The target is a putative ABC transporter ATP-binding protein from Staphylococcus. Its site combines nonpolar helical surfaces with neighbouring strands and loops, and the binder is a nanobody of 116 residues.

Target sequence: MNVAVNAKNVSLKLNNKYIVSNISFEIPKGSITLIKGDNGIGKSVTLKLIAQLIRPTKGKIQTNGRIAYAPDKFPNNLKIKVHTFLETIQNLNNNYDHNWKYYSKSFNLSSFEKDKLNQISKGTLQKINIIQALLSNGEILIFDEPFNGLDKKTESNFISLLKKLSKTKTIILTSHESNIVQSFATHELNLHNGKFKTINTNPKFKAITFLTSKNASISFPQVLAQKIHNQININNNSIKIYIDRNDTNIILNNLIKHNYKILEVKDE

Starting nanobody: QVQLVESGGGLVRTGGSLRLSCAASGSISFGSLIKWYRQAPGLQREWIATIYGPIYEYYASSVEGRFTGSRENEETVYLYLNNLEPEDTAVYYCEVRSYFGQPPYWGQGTQVTVSS

All structures and binding outcomes here are computed, and none is measured. Numbering runs sequentially along each chain, without an antibody scheme.

Initially, nanobody Ile55 in CDR2 lies against target Pro71, Phe74, Phe85 and Gln132, while nanobody Tyr56 and Tyr58 meet target Leu53. CDR1 and CDR3 both reach target Leu92. Each mutant is made from, and compared with, the best design so far, called the reference.

## Mutant 1: Leu33Phe, Tyr56His, Phe100Glu

In the presence of Leu33Phe, Tyr56His and Phe100Glu, predicted binding is diminished, and the reference stands. Tyr56 originally rests on target Leu53, Tyr69 and Pro71, whereas Leu33 and Phe100 only graze the target. A smaller, more polar histidine may cover that patch poorly, but the mutant cannot be placed reliably and the mutations cannot be separated.

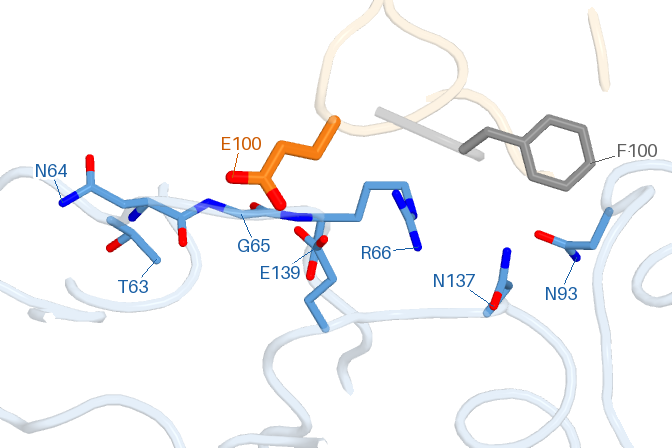
Phe100Glu is overlaid on the reference pose near target Arg66 and Asn93, with the old side chain gray, the new orange and target residues blue. Throughout, dashed lines are the polar contacts of just the one model drawn; a bond that most other predictions lack is treated as absent in the text.

## Mutant 2: Gly53Phe

For Gly53Phe, the computed verdict is an improved binder, which becomes the reference. Neither residue makes a steady target contact, but neighbouring Pro54 gains packing against target Phe85. The benefit may be indirect, with the replacement of a flexible glycine restricting the shape of CDR2.

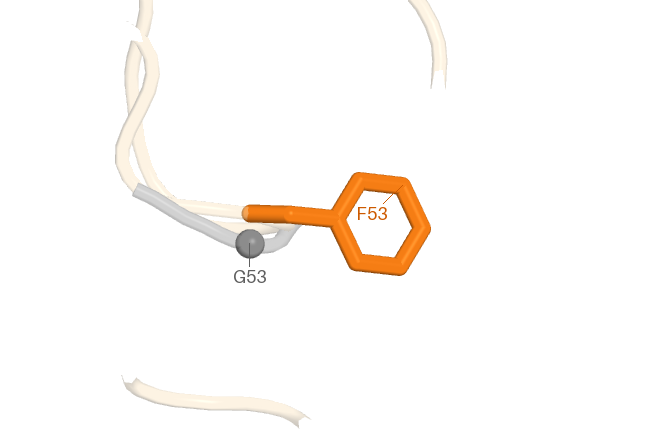
Gly53Phe is shown with no target residue close enough to draw.

## Mutant 3: Tyr99Gly, Gln102Arg

The Tyr99Gly and Gln102Arg mutant is expected to bind more tightly than the reference, and both mutations are kept. Tyr99 only brushes target Leu92, Asn93 and Asn94, so glycine sacrifices little. Unlike Gln102, which has no stable partner, Arg102 hydrogen-bonds to the backbone of target Leu92. Arginine's long reach suits such a bond, although either mutation could account for the gain.

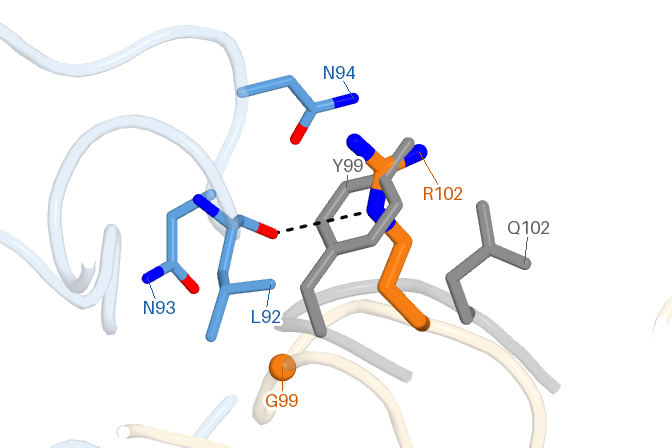
Tyr99Gly and Gln102Arg appear beside target Leu92, Asn93 and Asn94.

## Mutant 4: Phe30Asp, Leu33Ile, Arg97Lys

The mutant carrying Phe30Asp, Leu33Ile and Arg97Lys shows much poorer predicted binding and is discarded. In the reference, Phe30 lies against target Ile80 and Thr88, while Leu33 and Arg97 make little or no contact. A carboxylate plausibly suits that partly nonpolar surface badly, but no dependable model of the complex emerges to confirm this.

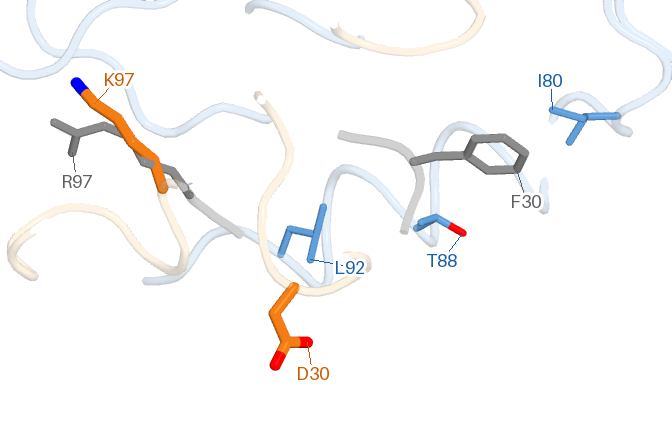
Phe30Asp and Arg97Lys are overlaid on the reference pose with target Ile80, Thr88 and Leu92.

## Mutant 5: Ile55Gly, Ser98Leu, Phe100Pro

With Ile55Gly, Ser98Leu and Phe100Pro, modelled binding appears diminished, so the reference remains. Gly55 loses all of isoleucine's packing, and Leu98 loses serine's light touch on target Leu92. Pro100 keeps contact with target Ile67 and adds a backbone hydrogen bond to it. The nanobody shifts, gaining packing through Leu33 and Tyr52 while losing some through Phe30 and Pro54. Uncovering the hydrophobic patch beneath position 55 is a likely cost, though it is not tested alone.

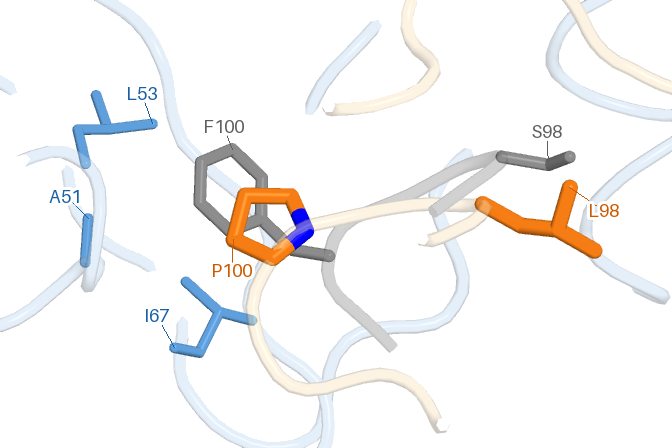
Phe100Pro and Ser98Leu appear with target Ala51, Leu53 and Ile67, the old binder overlaid on the new pose.

## Mutant 6: Gly31Ile, Ser32Gly, Ile34Val

Gly31Ile, Ser32Gly and Ile34Val together yield a predicted improvement and are carried forward. These CDR1 positions make little contact before or after, so the effect may arise through loop shape. Gly99 gains a backbone hydrogen bond with target Leu92. Phe30 moves from target Ile80 and Thr88 to Leu92, and nanobody Phe100 from target Ile67 to Leu53.

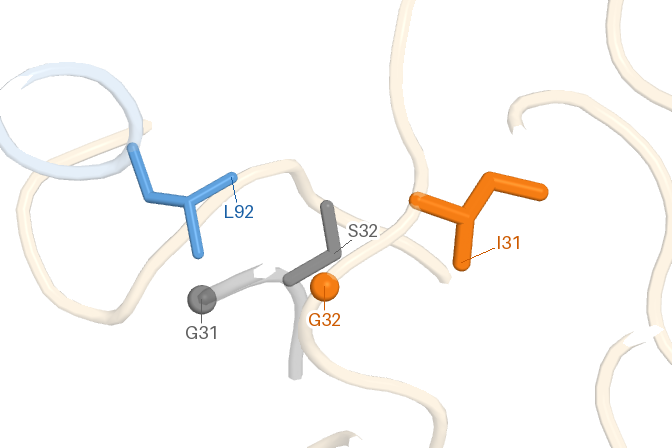
Gly31Ile and Ser32Gly appear near target Leu92, the old binder overlaid on the new pose.

## Mutant 7: Gly99Ala

The Gly99Ala mutant is expected to bind less tightly than the reference, so glycine stays. The backbone hydrogen bond to target Leu92 disappears. Phe100 gains contact with target Ser136 but loses its packing on target Leu53 and its bond to target Asn93, and nanobody Tyr37 loses a bond to target Arg55. Since only a methyl group is added, this close approach probably depends on glycine's small size or backbone freedom.

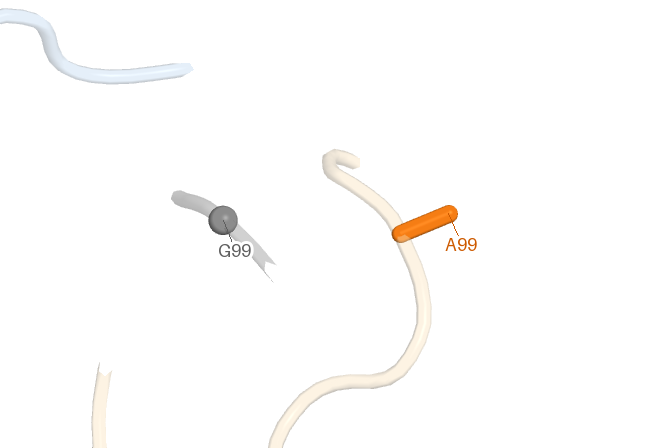
Gly99Ala is shown with the old binder overlaid on the new pose and no target residue near enough to draw.

## Mutant 8: Phe30Met, Pro54Ala

The Phe30Met and Pro54Ala mutant shows better predicted binding and becomes the reference. Flexible Met30 retains contact with target Leu92 and adds Thr88. Ala54 keeps target Leu78 but releases Phe85, and nanobody Phe53 now settles against target Phe85 and Thr88. This nonpolar packing may outweigh the hydrogen bonds lost by nanobody Tyr58 and Gly101, although neither mutation can be credited alone.

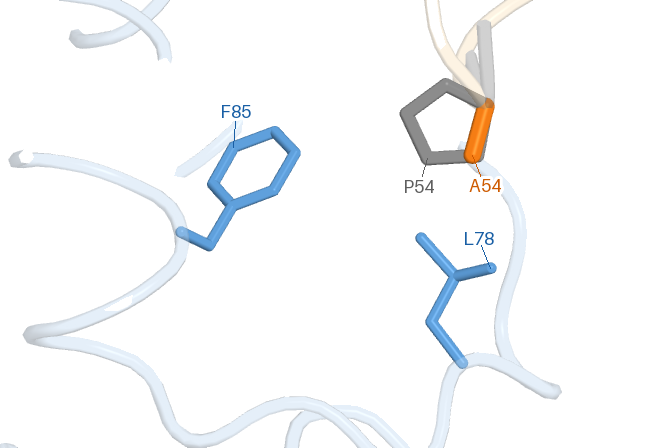
Pro54Ala appears beside target Leu78 and Phe85.

## Mutant 9: Ile55Asp, Arg102Ala

In the presence of Ile55Asp and Arg102Ala, predicted binding falls sharply, and neither is kept. The mutant has no reliable placement. Aspartate would bring charge into the largely hydrophobic patch of target Pro71, Phe74 and Phe85, where shedding water should be costly. Alanine would also remove arginine's bonds to the backbone of target Asn91 and Leu92.

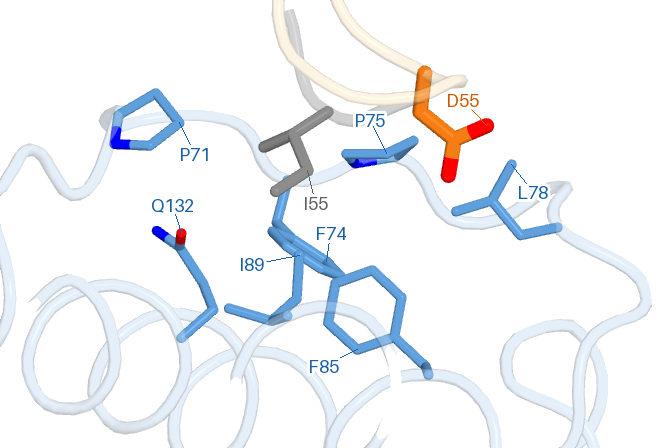
Ile55Asp is overlaid on the reference pose near target Pro71, Phe74, Phe85 and Gln132.

## Mutant 10: Phe53Met, Gly99Val, Arg102Trp

For Phe53Met, Gly99Val and Arg102Trp, the computed verdict is a severely impaired binder, leaving the reference unchanged. Its orientation is uncertain, so only the former contacts offer clues. Methionine replaces a ring lying on target Phe85, Thr88 and Ile89, and tryptophan is unlikely to reproduce arginine's hydrogen bonds. Valine adds bulk where even alanine is disfavoured.

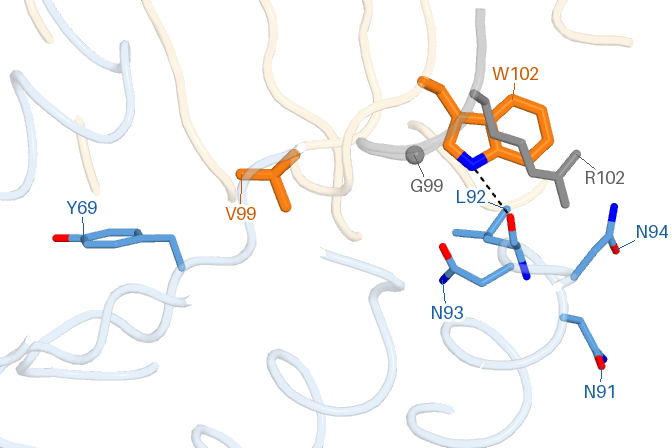
Arg102Trp and Gly99Val appear with target Tyr69 and Asn91 through Asn94.

## Mutant 11: Gly99Asn, Phe100Tyr, Arg102Gly

The Gly99Asn, Phe100Tyr and Arg102Gly mutant is expected to bind far less tightly and is set aside. Asn99 merely skims the surface, without the backbone bond to target Leu92. Tyr100 rests on target Asn94 in place of Leu53, Ile67 and Asn93, and nanobody Gly102 has no lasting contact. The combined loss of CDR3 packing and hydrogen bonds probably explains the decline.

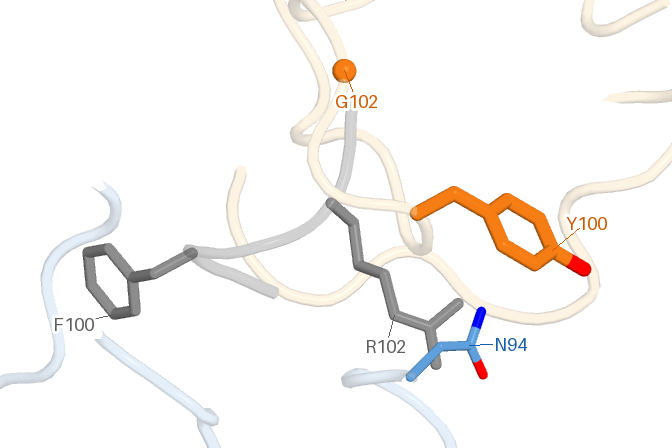
Phe100Tyr and Arg102Gly appear near target Asn94, the old binder overlaid on the new pose.

## Mutant 12: Lys35Gln, Tyr58Met

The Lys35Gln and Tyr58Met mutant shows much poorer computed binding and is not retained. In the reference, Lys35 bonds to the backbone of target Gln52, and nanobody Tyr58 spans target Lys48, Leu53, Ile54 and Tyr69. Glutamine may fall short of the backbone, and methionine lacks a broad ring, but without a well-defined complex both explanations remain tentative.

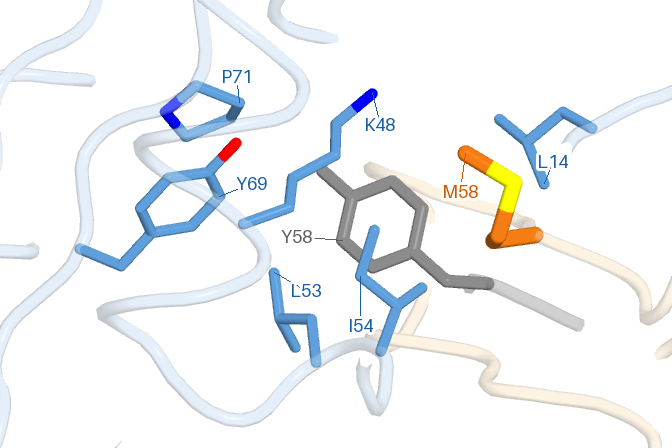
Tyr58Met appears near target Lys48, Leu53, Ile54 and Tyr69.

## Mutant 13: Tyr52Ile, Ser98Glu

With Tyr52Ile and Ser98Glu, modelled binding appears greatly diminished, and the reference holds. No convincing bound arrangement is found. Isoleucine has no side-chain group to replace the hydrogen bond from Tyr52 to target Asn93, while glutamate adds charge where Ser98 only grazes target Leu92. Either could contribute.

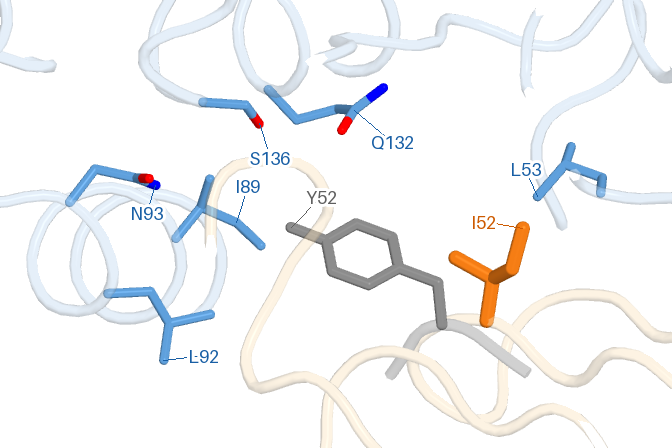
Tyr52Ile appears with target Leu53, Ile89, Leu92 and Asn93.

## Mutant 14: Met30Phe, Gly32Ser, Ser98Leu

Met30Phe, Gly32Ser and Ser98Leu give a binder predicted to be strongly impaired, and all are dropped. The nanobody shifts, with position 30 leaving target Thr88 and Leu92 for Leu78, Ile80 and Phe85. Nanobody Ser32 makes no steady contact, and Leu98 only a faint one. Ile31 gains packing, but Phe53 trades target Phe85 and Thr88 for Phe74, and nanobody Tyr52 loses its hydrogen bond. Residues acceptable in an earlier design may no longer suit the altered loops.

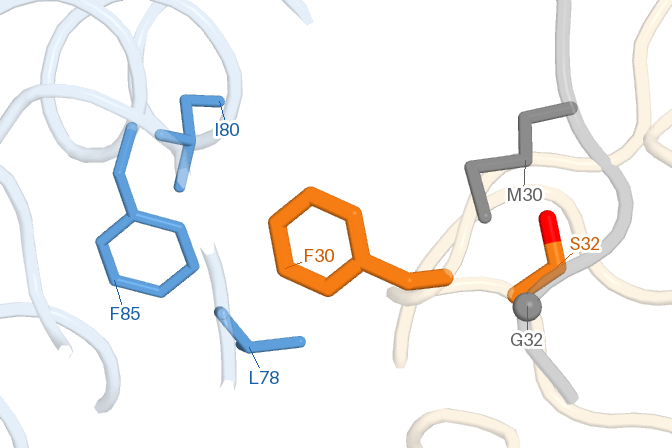
Met30Phe and Gly32Ser appear with target Leu78, Ile80 and Phe85, the old binder overlaid on the new pose.

## Mutant 15: Ser98Glu, Arg102Ala

The Ser98Glu and Arg102Ala mutant is expected to bind about as well as the reference, which is kept. Glu98 lightly touches target Leu92 and Asn94, while nanobody Ala102 gives up arginine's hydrogen bonds and packing. Those contacts thus seem dispensable, unless glutamate compensates. By inference, Ile55Asp and Tyr52Ile become the likelier causes of the losses in mutants 9 and 13.

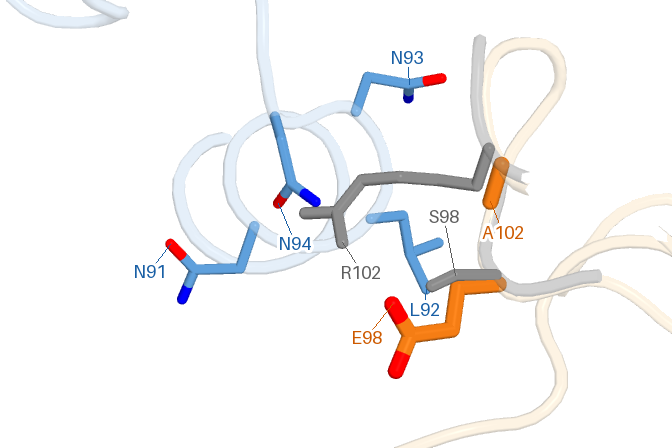
Arg102Ala and Ser98Glu appear beside target Asn91 through Asn94.

## Mutant 16: Met30Lys, Ala54Glu

The Met30Lys and Ala54Glu mutant shows essentially unchanged predicted binding and does not replace the reference. Lys30 keeps contact with target Leu92 but not Thr88, nanobody Glu54 still meets target Leu78, and nanobody Arg102 loses its bond to target Asn91. Both new side chains may pack through their methylene groups while leaving their charges in water.

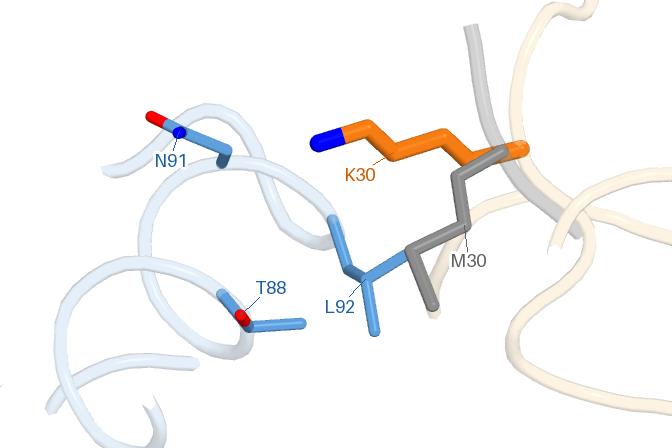
Met30Lys appears beside target Thr88, Asn91 and Leu92.

## The resulting design and the target's preferences

The best design is mutant 8, predicted to bind far better than the starting nanobody. It carries Phe30Met, Gly31Ile, Ser32Gly, Ile34Val, Gly53Phe, Pro54Ala, Tyr99Gly and Gln102Arg.

Final sequence: QVQLVESGGGLVRTGGSLRLSCAASGSISMIGLVKWYRQAPGLQREWIATIYFAIYEYYASSVEGRFTGSRENEETVYLYLNNLEPEDTAVYYCEVRSGFGRPPYWGQGTQVTVSS

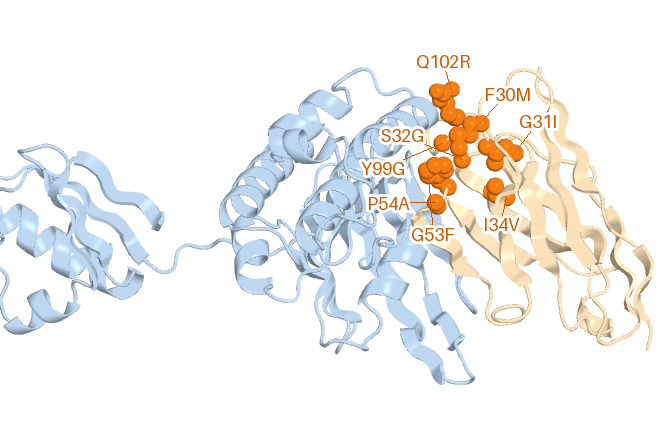
The final complex shows the target in pale blue and the nanobody in pale orange, with side chains that differ from the start as orange spheres.

The predictions favour a nonpolar core in CDR2, with aliphatic Ile55 against target Pro71, Phe74 and Phe85, and the nanobody's aromatic Phe53 on target Phe85, Thr88 and Ile89. The nanobody rings of Trp47, Tyr56 and Tyr58 cover the region around target Leu53 and Ile54. Nanobody Lys35 and Tyr52 supply hydrogen bonds to target Gln52 and Asn93, respectively. In CDR3, the models favour glycine at position 99, whose backbone bonds to target Leu92, beside a hydrophobic residue at position 100 reaching target Leu53 and Ile67.

Nanobody positions 30, 54, 98 and 102 appear more tolerant, although aspartate or a restored phenylalanine at 30, and leucine at 98, occur only in mutants predicted to be weaker. The predictions argue against adding a side chain at 99, truncating or charging Ile55, and replacing Tyr52 or the aromatic contacts of CDR2. Only the first of these cautions rests on an isolated mutation, and the others are inferred from mutations made in combination.